# Mutating a minibinder against a LysR substrate-binding domain

The target was a LysR substrate-binding domain-containing protein from Enterococcus asini, possibly just one domain of it.

Target sequence: MSHFNTEQIPFGLPPIIGNYYFPKLSKQLLDQDILQHLKIIRDGSENLLRQIRLGQIDIGIIGSINPLTEDDLKSELLKEKKFQIIVAKNHPLASKTQVAFRDLLDENFVLLSERYVHLYAFQQLTAASGFEPHVVYQSDDLQILKSMIKDGVGIGFLTEIAIQPEDNLLAIDLIDDNQPLFYISMVQRSAEISTPLHKSFTELIRRVFMEDLDS

Starting binder: NINEFLDDEEKARARAYLVRILLDPDSDRDSRKFARWFLRMIANGTYYGDGDDDDDEDDEELLK

This is the structural model for those sequences.
């Protein structure tokens, strides 16, 4: 029987973060011969956190809109990302590099569903602004959402890691004070025993995320 | 896009490992889900799904 299943680190990786960072991570996993020592579990950040607490996952990448400060978890911030307004290339806003959220009062929004922290960030921004935007659709599926934005159904509220050049979509910054941020953290249990393999892998994770600094 | 990071030899090495996961009857659901996701990424350059498609029929397509 294959030795590839003898000693594996259960590692959690959420979909949007994984789709963006895993290509670079995979290069390092192959170069350092670590890939076969991981059991990679792909799930939403809330489910991954639960699995970490239950001991089913040793190391997880977690997306959140609040700092992870709980005593039973060791959390290391890897990245902060801004939420942005996403528009089709032919949208009137496409000529702008930044907007105030208040200026979007008359726009139709298409949003990710409650399964994503993006919606809660949007709700925080809405509550702070004091107006109710027109939300015309919510989707569990990022690709459907991007298609709706491209087709002019509405504008989106996403991070840059959800958008690729092939999407032909544009991101516009928000100028509002105290905007929500999207935090990407590496999370383990506080009482986790760290082996040399765990240390090698966590160092690799740190390097991959630092190499993805804004270029 | 995975083609920005992996050359053809590296993709072949990854594919060999991932195919082994799919061919092993003892592989669990999470391992198969990961393998399908990574294989689709290698084949297409990018992949936004979670690899949660129907099992054996998708595996046969990926193994070709």
């Amino acid at each position: 029987m294959s030795h590839f299943n003898t000693e594996q680190i259960p590692f959690g990786l959420p979909p949007i973060i994984g789709n963006y960072y895993f290509p670079k991570l995979s290069k390092q996993l192959l170069d350092q011969d670590i890939l076969q020592h991981l059991k990679i579990i792909r799930d939403g950040s809330e489910n991954l956190l639960r699995q970490i607490r239950l001991g089913q996952i040793d190391i997880g990448i977690i997306g959140s809109i609040n700092p992870l400060t709980e005593d039973d978890l060791k959390s290391e911030l890897l990245k902060e990302k801004k939420f942005q307004i996403i528009v089709a290339k032919n949208h009137p806003l496409a000529s702008k590099t930044q907007v105030a959220f208040r200026d979007l009062l008359d726009e139709n929004f298409v949003l990710l569903s409650e399964r994503y922290v993006h919606l809660y960030a949007f709700q925080q921004l809405t509550a702070a602004s004091g107006f109710e935007p027109h939300v015309v659709y919510q989707s569990d599926d990022l690709q459907i959402l991007k298609s709706m934005i491209k087709d002019g159904v509405g504008i989106g509220f996403l991070t840059e890691i959800a958008i690729q050049p092939e999407d032909n979509l544009l991101a516009i910054d928000l100028i509002d004070d105290n905007q929500p941020l999207f935090y990407i953290s590496m999370v383990q249990r506080s009482a986790e025993i760290s082996t040399p393999l765990h240390k090698s892998f966590t160092e690799l994770i740190r390097r991959v995320f630092m190499e993805d600094l804004d270029s | 896009n995975i083609n920005e990071f992996l050359d053809d030899e590296e993709k072949a090495r990854a594919r060999a490992y991932l195919v082994r996961i799919l061919l092993d009857p003892d592989s669990d659901r999470d391992s198969r889900k990961f393998a399908r996701w990574f294989l689709r990424m290698i084949a297409n350059g990018t992949y936004y799904g979670d690899g949660d498609d129907d099992d054996d029929e998708d595996d046969e397509e990926l193994l070709k």

All structures and binding effects here were computed, so however believable, they remain unmeasured predictions.

The 64-residue binder sat on the target through two helices and their flanking loops. Its N-terminal loop and first helix ran along target Pro23, Lys27 and Leu30. The second helix gathered Phe34, Trp37 and Phe38 around target Phe22, and binder Tyr48 reached target Asn19 and Gln164. Each round mutated the current lead, initially this design.

## Round 1

Leu6Phe, Glu10His, Phe38Tyr and Tyr48Phe were together predicted to diminish binding. Without its hydroxyl, residue 48 lost a hydrogen bond to target Gln164, while His10 gave up the salt bridge to target Lys27. New hydrogen bonds from His10 to target Asp31 and Tyr38 to target Ser26 apparently did not compensate.

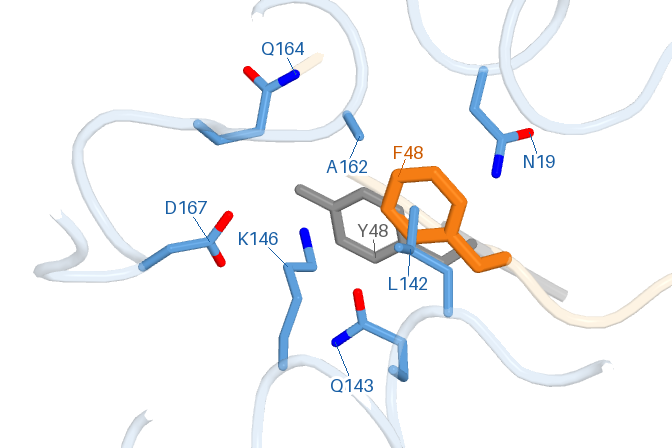
Tyr48Phe near target Asn19, Gln143 and Gln164, with the old side chain gray, the new one orange and target residues blue. In every panel, a dashed line is a polar contact in that particular model; the discussion ignores those that don't recur across predictions.

## Round 2

For Phe5Pro, Leu6Phe and Tyr47Phe, the predicted effect was strongly negative. Proline removed the ring lying against target Pro23 and Lys24, and residue 6 left target Leu30. Phe47 gained packing on target Asn19 and Pro23, but the disturbed N-terminal loop may have mattered more.

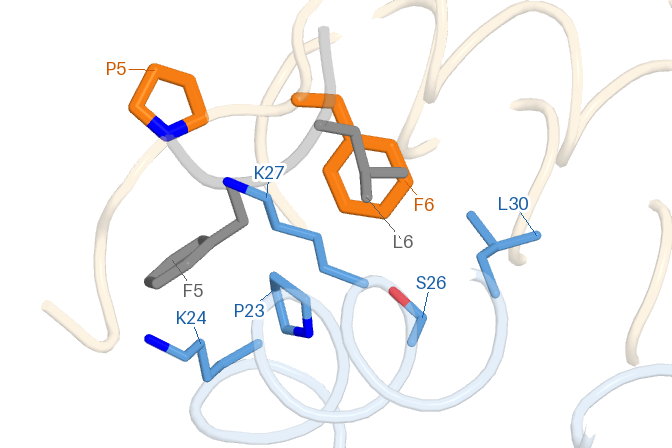
Leu6Phe and Phe5Pro beside target Pro23, Lys24, Lys27 and Leu30.

## Round 3

Phe5Trp, Leu6Gln and Gly49Asp were predicted to be very harmful. Trp5 still lay on target Pro23, but polar Gln6 abandoned target Lys27 and Leu30, and Asp49 found no lasting partner. Binder Ala14 also left target Leu30, suggesting a loosened hydrophobic patch.

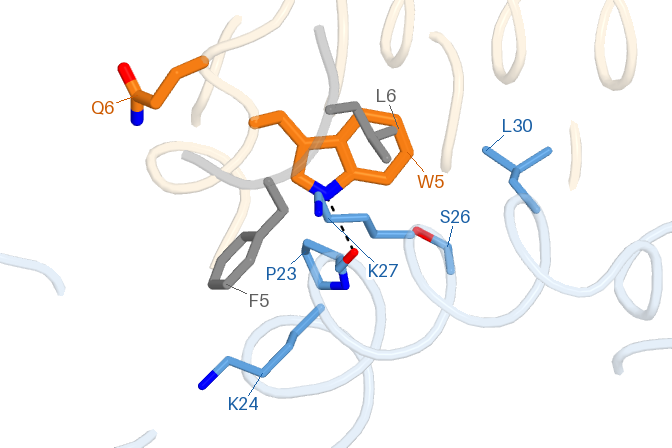
Phe5Trp and Leu6Gln near target Pro23, Lys27 and Leu30.

## Round 4

With Tyr17Asp, Arg20Phe, Phe38His and Thr46Ser, the design was far less likely to bind, by the model. No reliable pose emerged. Tyr17 had covered target Phe4, Leu35 and Gln36, and Phe38 had touched target Phe22, so more polar replacements plausibly suited these surfaces poorly.

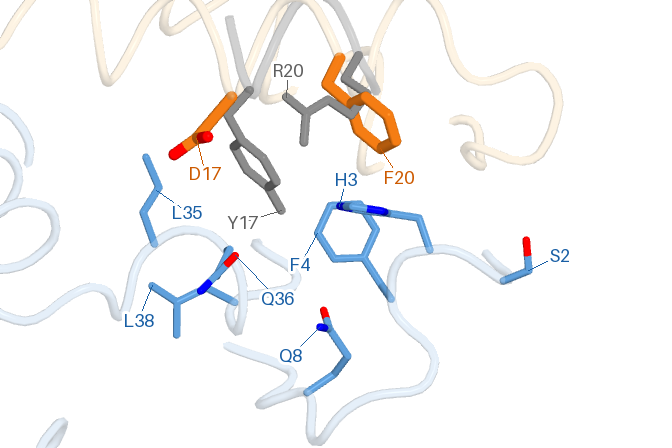
Tyr17Asp and Arg20Phe near target Phe4, Leu35 and Gln36.

## Round 5

Ile2Ala, Lys33Phe and Phe34Tyr were predicted to be severely deleterious, and the binder could not be placed with confidence. Phe34 had nestled among target Phe22, Leu35 and Ile40, where a hydroxyl might lack a partner. Ile2 had rested on target Pro23, and Lys33 had bonded to the backbone of target Arg42.

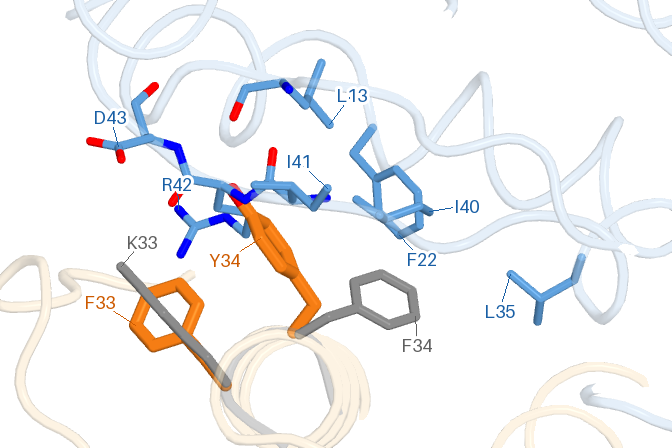
Phe34Tyr and Lys33Phe laid onto the earlier pose, near target Phe22, Leu35, Ile40 and Arg42.

## Round 6

Arg13Lys, Ala43Arg and Gly51Pro were predicted to be neutral. Lys13 packed against target Leu30 instead of bonding to its backbone, and Arg43 made no stable contact. Pro51 settled on target Pro15 and Arg42, which glycine had not done, yet the lead stayed unchanged.

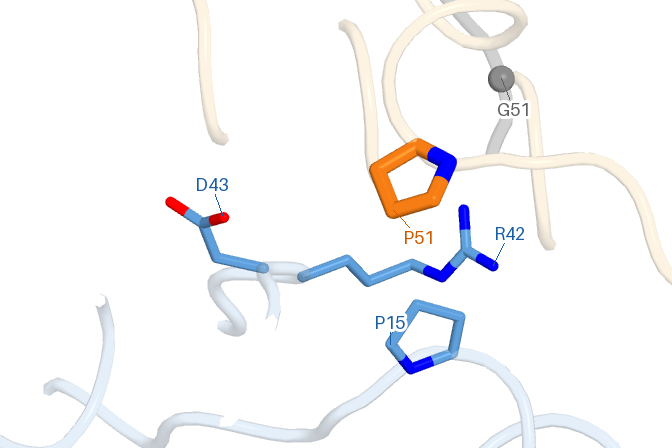
Gly51Pro by target Pro15, Arg42 and Asp43, with the old binder laid onto the new pose.

## Round 7

The predicted effect of Phe5Asp, Asp28Glu and Phe38Val was sharply negative. The variant had no trustworthy pose. Removing the rings that had met target Pro23 and Phe22 seemed a likelier cause than lengthening the acidic partner of target Lys39.

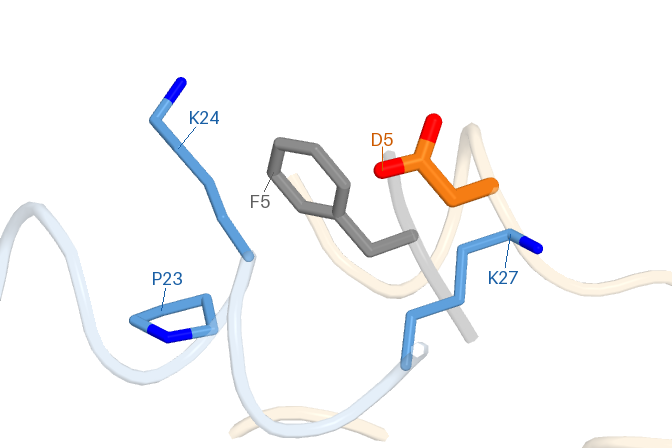
Phe5Asp beside target Pro23, Lys24 and Lys27.

## Round 8

Phe5Asn, Tyr17Leu and Gly49Ala were predicted to be harmful. Asn5 retained its neighbours and Ala49 reached target Leu142, but the shorter Leu17 kept target Leu35 and Gln36 while losing Phe4. Binder Tyr48 also left target Gln164. Reduced aromatic coverage may have contributed.

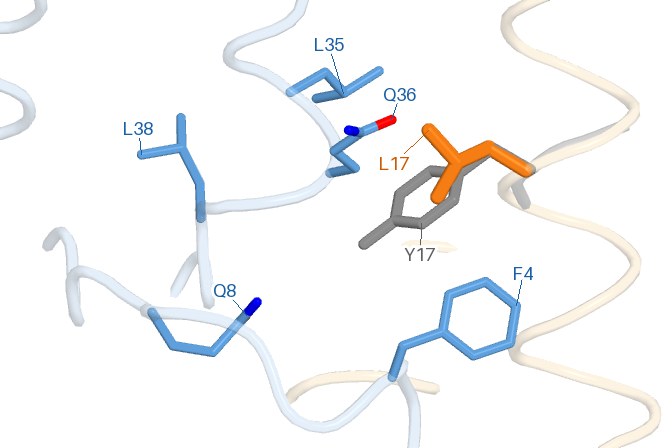
Tyr17Leu near target Phe4, Leu35 and Gln36.

## Round 9

Glu10Thr, Trp37Tyr and Asp50Asn made the design less likely to bind, by the model. Tyr37 hydrogen-bonded to target Gly18, Asn19 and Arg42, and Asn50 to the backbone of target Asp140. Thr10 traded target Lys27 for Leu30. The extra bonds perhaps could not replace tryptophan's broad face.

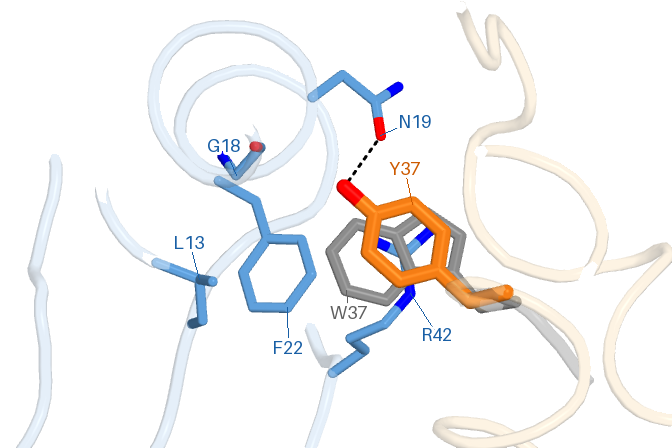
Trp37Tyr among target Gly18, Asn19, Phe22 and Arg42.

## Round 10

Glu10Ile, Phe34Tyr and Tyr47Ile were predicted to diminish binding greatly. Tyr34 kept target Ile40 but lost Phe22 and Leu35, consistent with a hydroxyl fitting badly in a nonpolar site. Ile10 moved from target Lys27 to Leu30, and Ile47 packed on target Asn19.

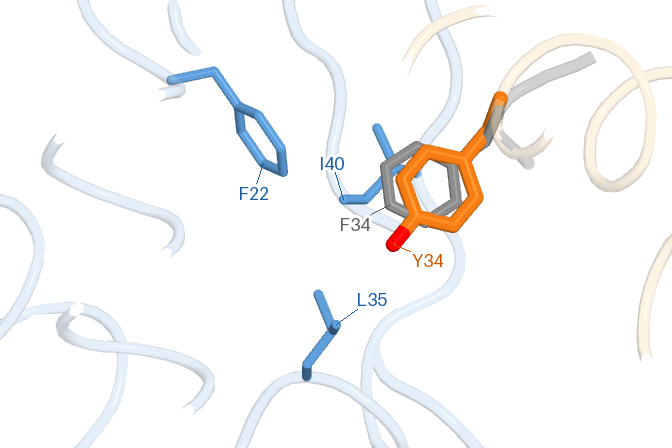
Phe34Tyr near target Phe22, Leu35 and Ile40.

## Round 11

Arg13Glu, Ala14Gly, Met41Arg and Gly49Lys were predicted to be highly deleterious, leaving no dependable pose. Glycine removed the methyl that had touched target Leu30 and could have weakened the helix. Arg41 put charge where methionine had met target Pro23, and Glu13 reversed a charge near acidic target residues.

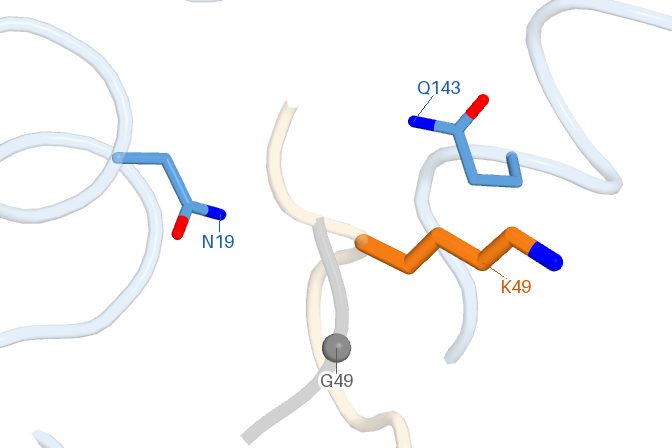
Gly49Lys laid onto the earlier pose, near target Asn19 and Gln143.

## Round 12

A large negative effect was predicted for Asn1Trp, Glu10Tyr and Ala14Lys. Placement was too uncertain to read contacts. Ala14 had sat directly against target Leu30, so lysine, with bulky Tyr10 a turn away, may have crowded that spot.

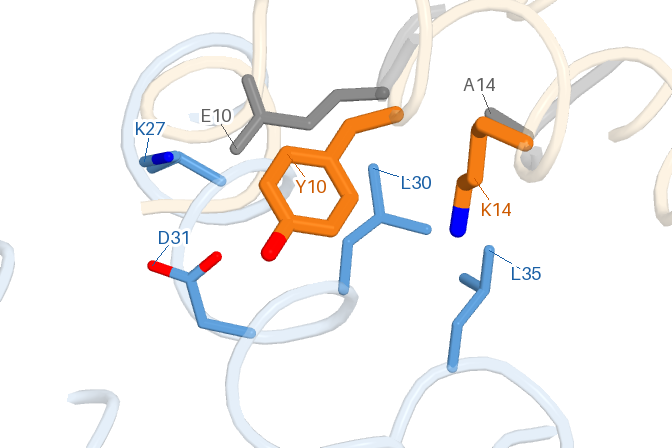
Glu10Tyr and Ala14Lys laid onto the earlier pose, near target Lys27, Leu30 and Asp31.

## Round 13

Phe5Tyr, Glu10Leu, Arg13Lys and Met41Leu were predicted to be harmless, though no improvement. Tyr5 preserved the packing on target Pro23 and Lys24. Leu10 and Lys13 both met target Leu30, and Lys13 paired with target Asp33, but Leu41 only grazed target Pro23. Gains and losses possibly cancelled.

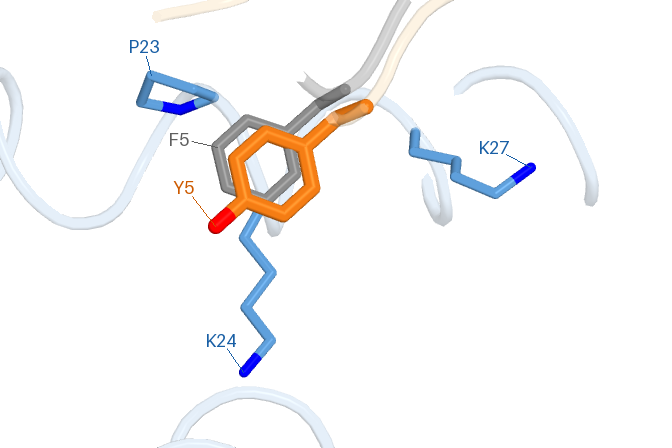
Phe5Tyr beside target Pro23, Lys24 and Lys27.

## Round 14

Arg20Tyr, Asp28Trp, Tyr47Ser and Tyr48Ser left the design much less likely to bind, by the model. Ser48 only brushed target Gln143, surrendering tyrosine's broad contacts, although Ser47 took over a bond to target Gln164. Trp28 packed on target Lys39 but could not form the salt bridge, and Tyr20 scarcely reached target Phe4.

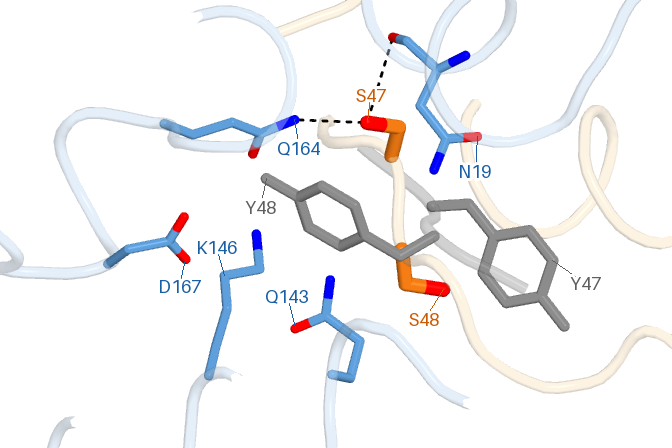
Tyr48Ser and Tyr47Ser near target Asn19, Gln143 and Gln164.

## Round 15

Arg13Lys, Thr46Ser, Gly51Pro and Glu57Ser were predicted to boost binding, and all four were carried into a new lead. Lys13 laid its carbon chain on target Leu30 and its charge by target Asp33. Pro51 packed on target Pro15 and Arg42, possibly stiffening its loop. Both had appeared in neutral round 6, so neither could simply be credited. Ser46 only skimmed target Glu166 and Ser57 had no stable partner, leaving the difference largely unexplained.

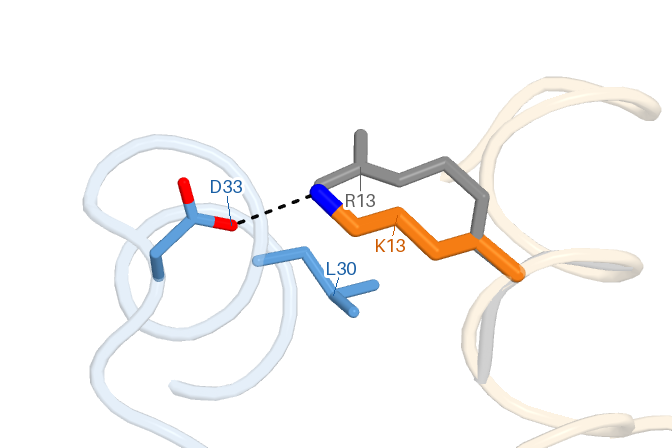
Arg13Lys beside target Leu30 and Asp33.

## Round 16

Glu10Leu, Val19Lys and Ala43Arg were predicted to be beneficial, and this variant became the current lead. Leu10 exchanged the salt bridge with target Lys27 for packing on Leu30, and removed a negative charge near target Asp31. Binder Tyr48 gained target Pro15 and Ile16, while Lys19 and Arg43 made no lasting contact. Leucine may have helped, but it was never tested alone, and other uncharged residues here had accompanied losses.

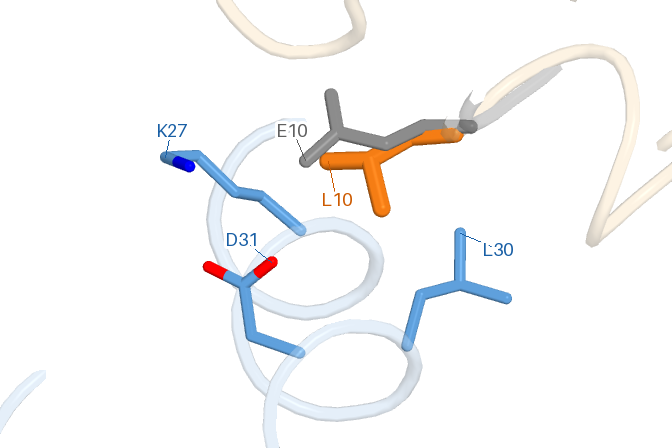
Glu10Leu near target Lys27, Leu30 and Asp31.

## Round 17

Asn1His, Lys13Tyr, Arg20Ile and Pro51Trp were predicted to be very harmful, and no convincing pose remained. Tyr13 could not reproduce lysine's salt bridge to target Asp33, and tryptophan may have been too large for proline's place against target Pro15, Arg42 and Asp43.

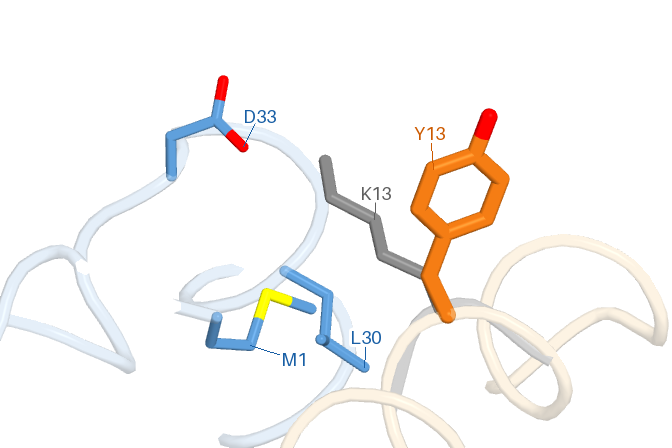
Lys13Tyr laid onto the earlier pose, near target Leu30 and Asp33.

## The final design and what the target favored

The best design came from round 16, combining Glu10Leu, Arg13Lys, Val19Lys, Ala43Arg, Thr46Ser, Gly51Pro and Glu57Ser. It had a confidently modelled interface and was predicted to bind better than the start.

Final binder: NINEFLDDELKAKARAYLKRILLDPDSDRDSRKFARWFLRMIRNGSYYGDPDDDDDSDDEELLK

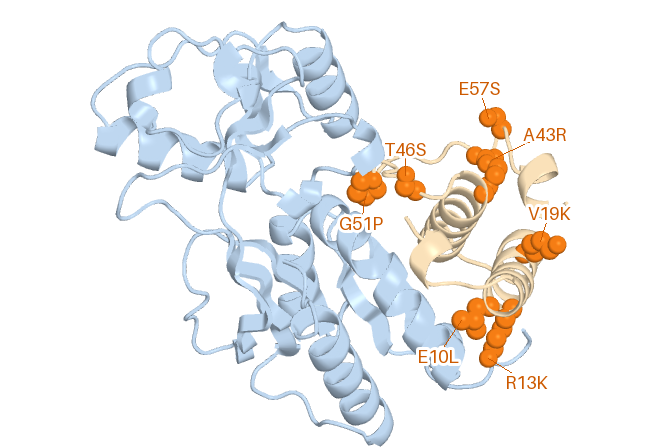
The final complex, with the target pale blue, the binder pale orange and side chains differing from the start as orange spheres.

Because mutations always came in groups, preferences at single positions remained inferences. The predictions favored a hydrophobic core of binder Phe34, Trp37, Phe38 and Met41 around target Phe22. They also favored covering target Leu30 with Leu6, Leu10 and a small Ala14, and keeping aromatic rings at binder position 5 on target Pro23 and position 17 on target Phe4 and Leu35.

At the edges, the favored design paired binder Lys13 with target Asp33, Asp28 with target Lys39, and Asp52 with target Arg115. Binder Tyr48 offered a ring for target Pro15 and Ile16 and hydrogen-bonded to target Tyr116, while compact Pro51 lay against target Arg42.

The predictions argued against a hydroxyl at binder position 34, smaller or charged replacements for the interface rings, and bulk at positions 14 or 51. New hydrogen bonds did not rescue variants that gave up established packing.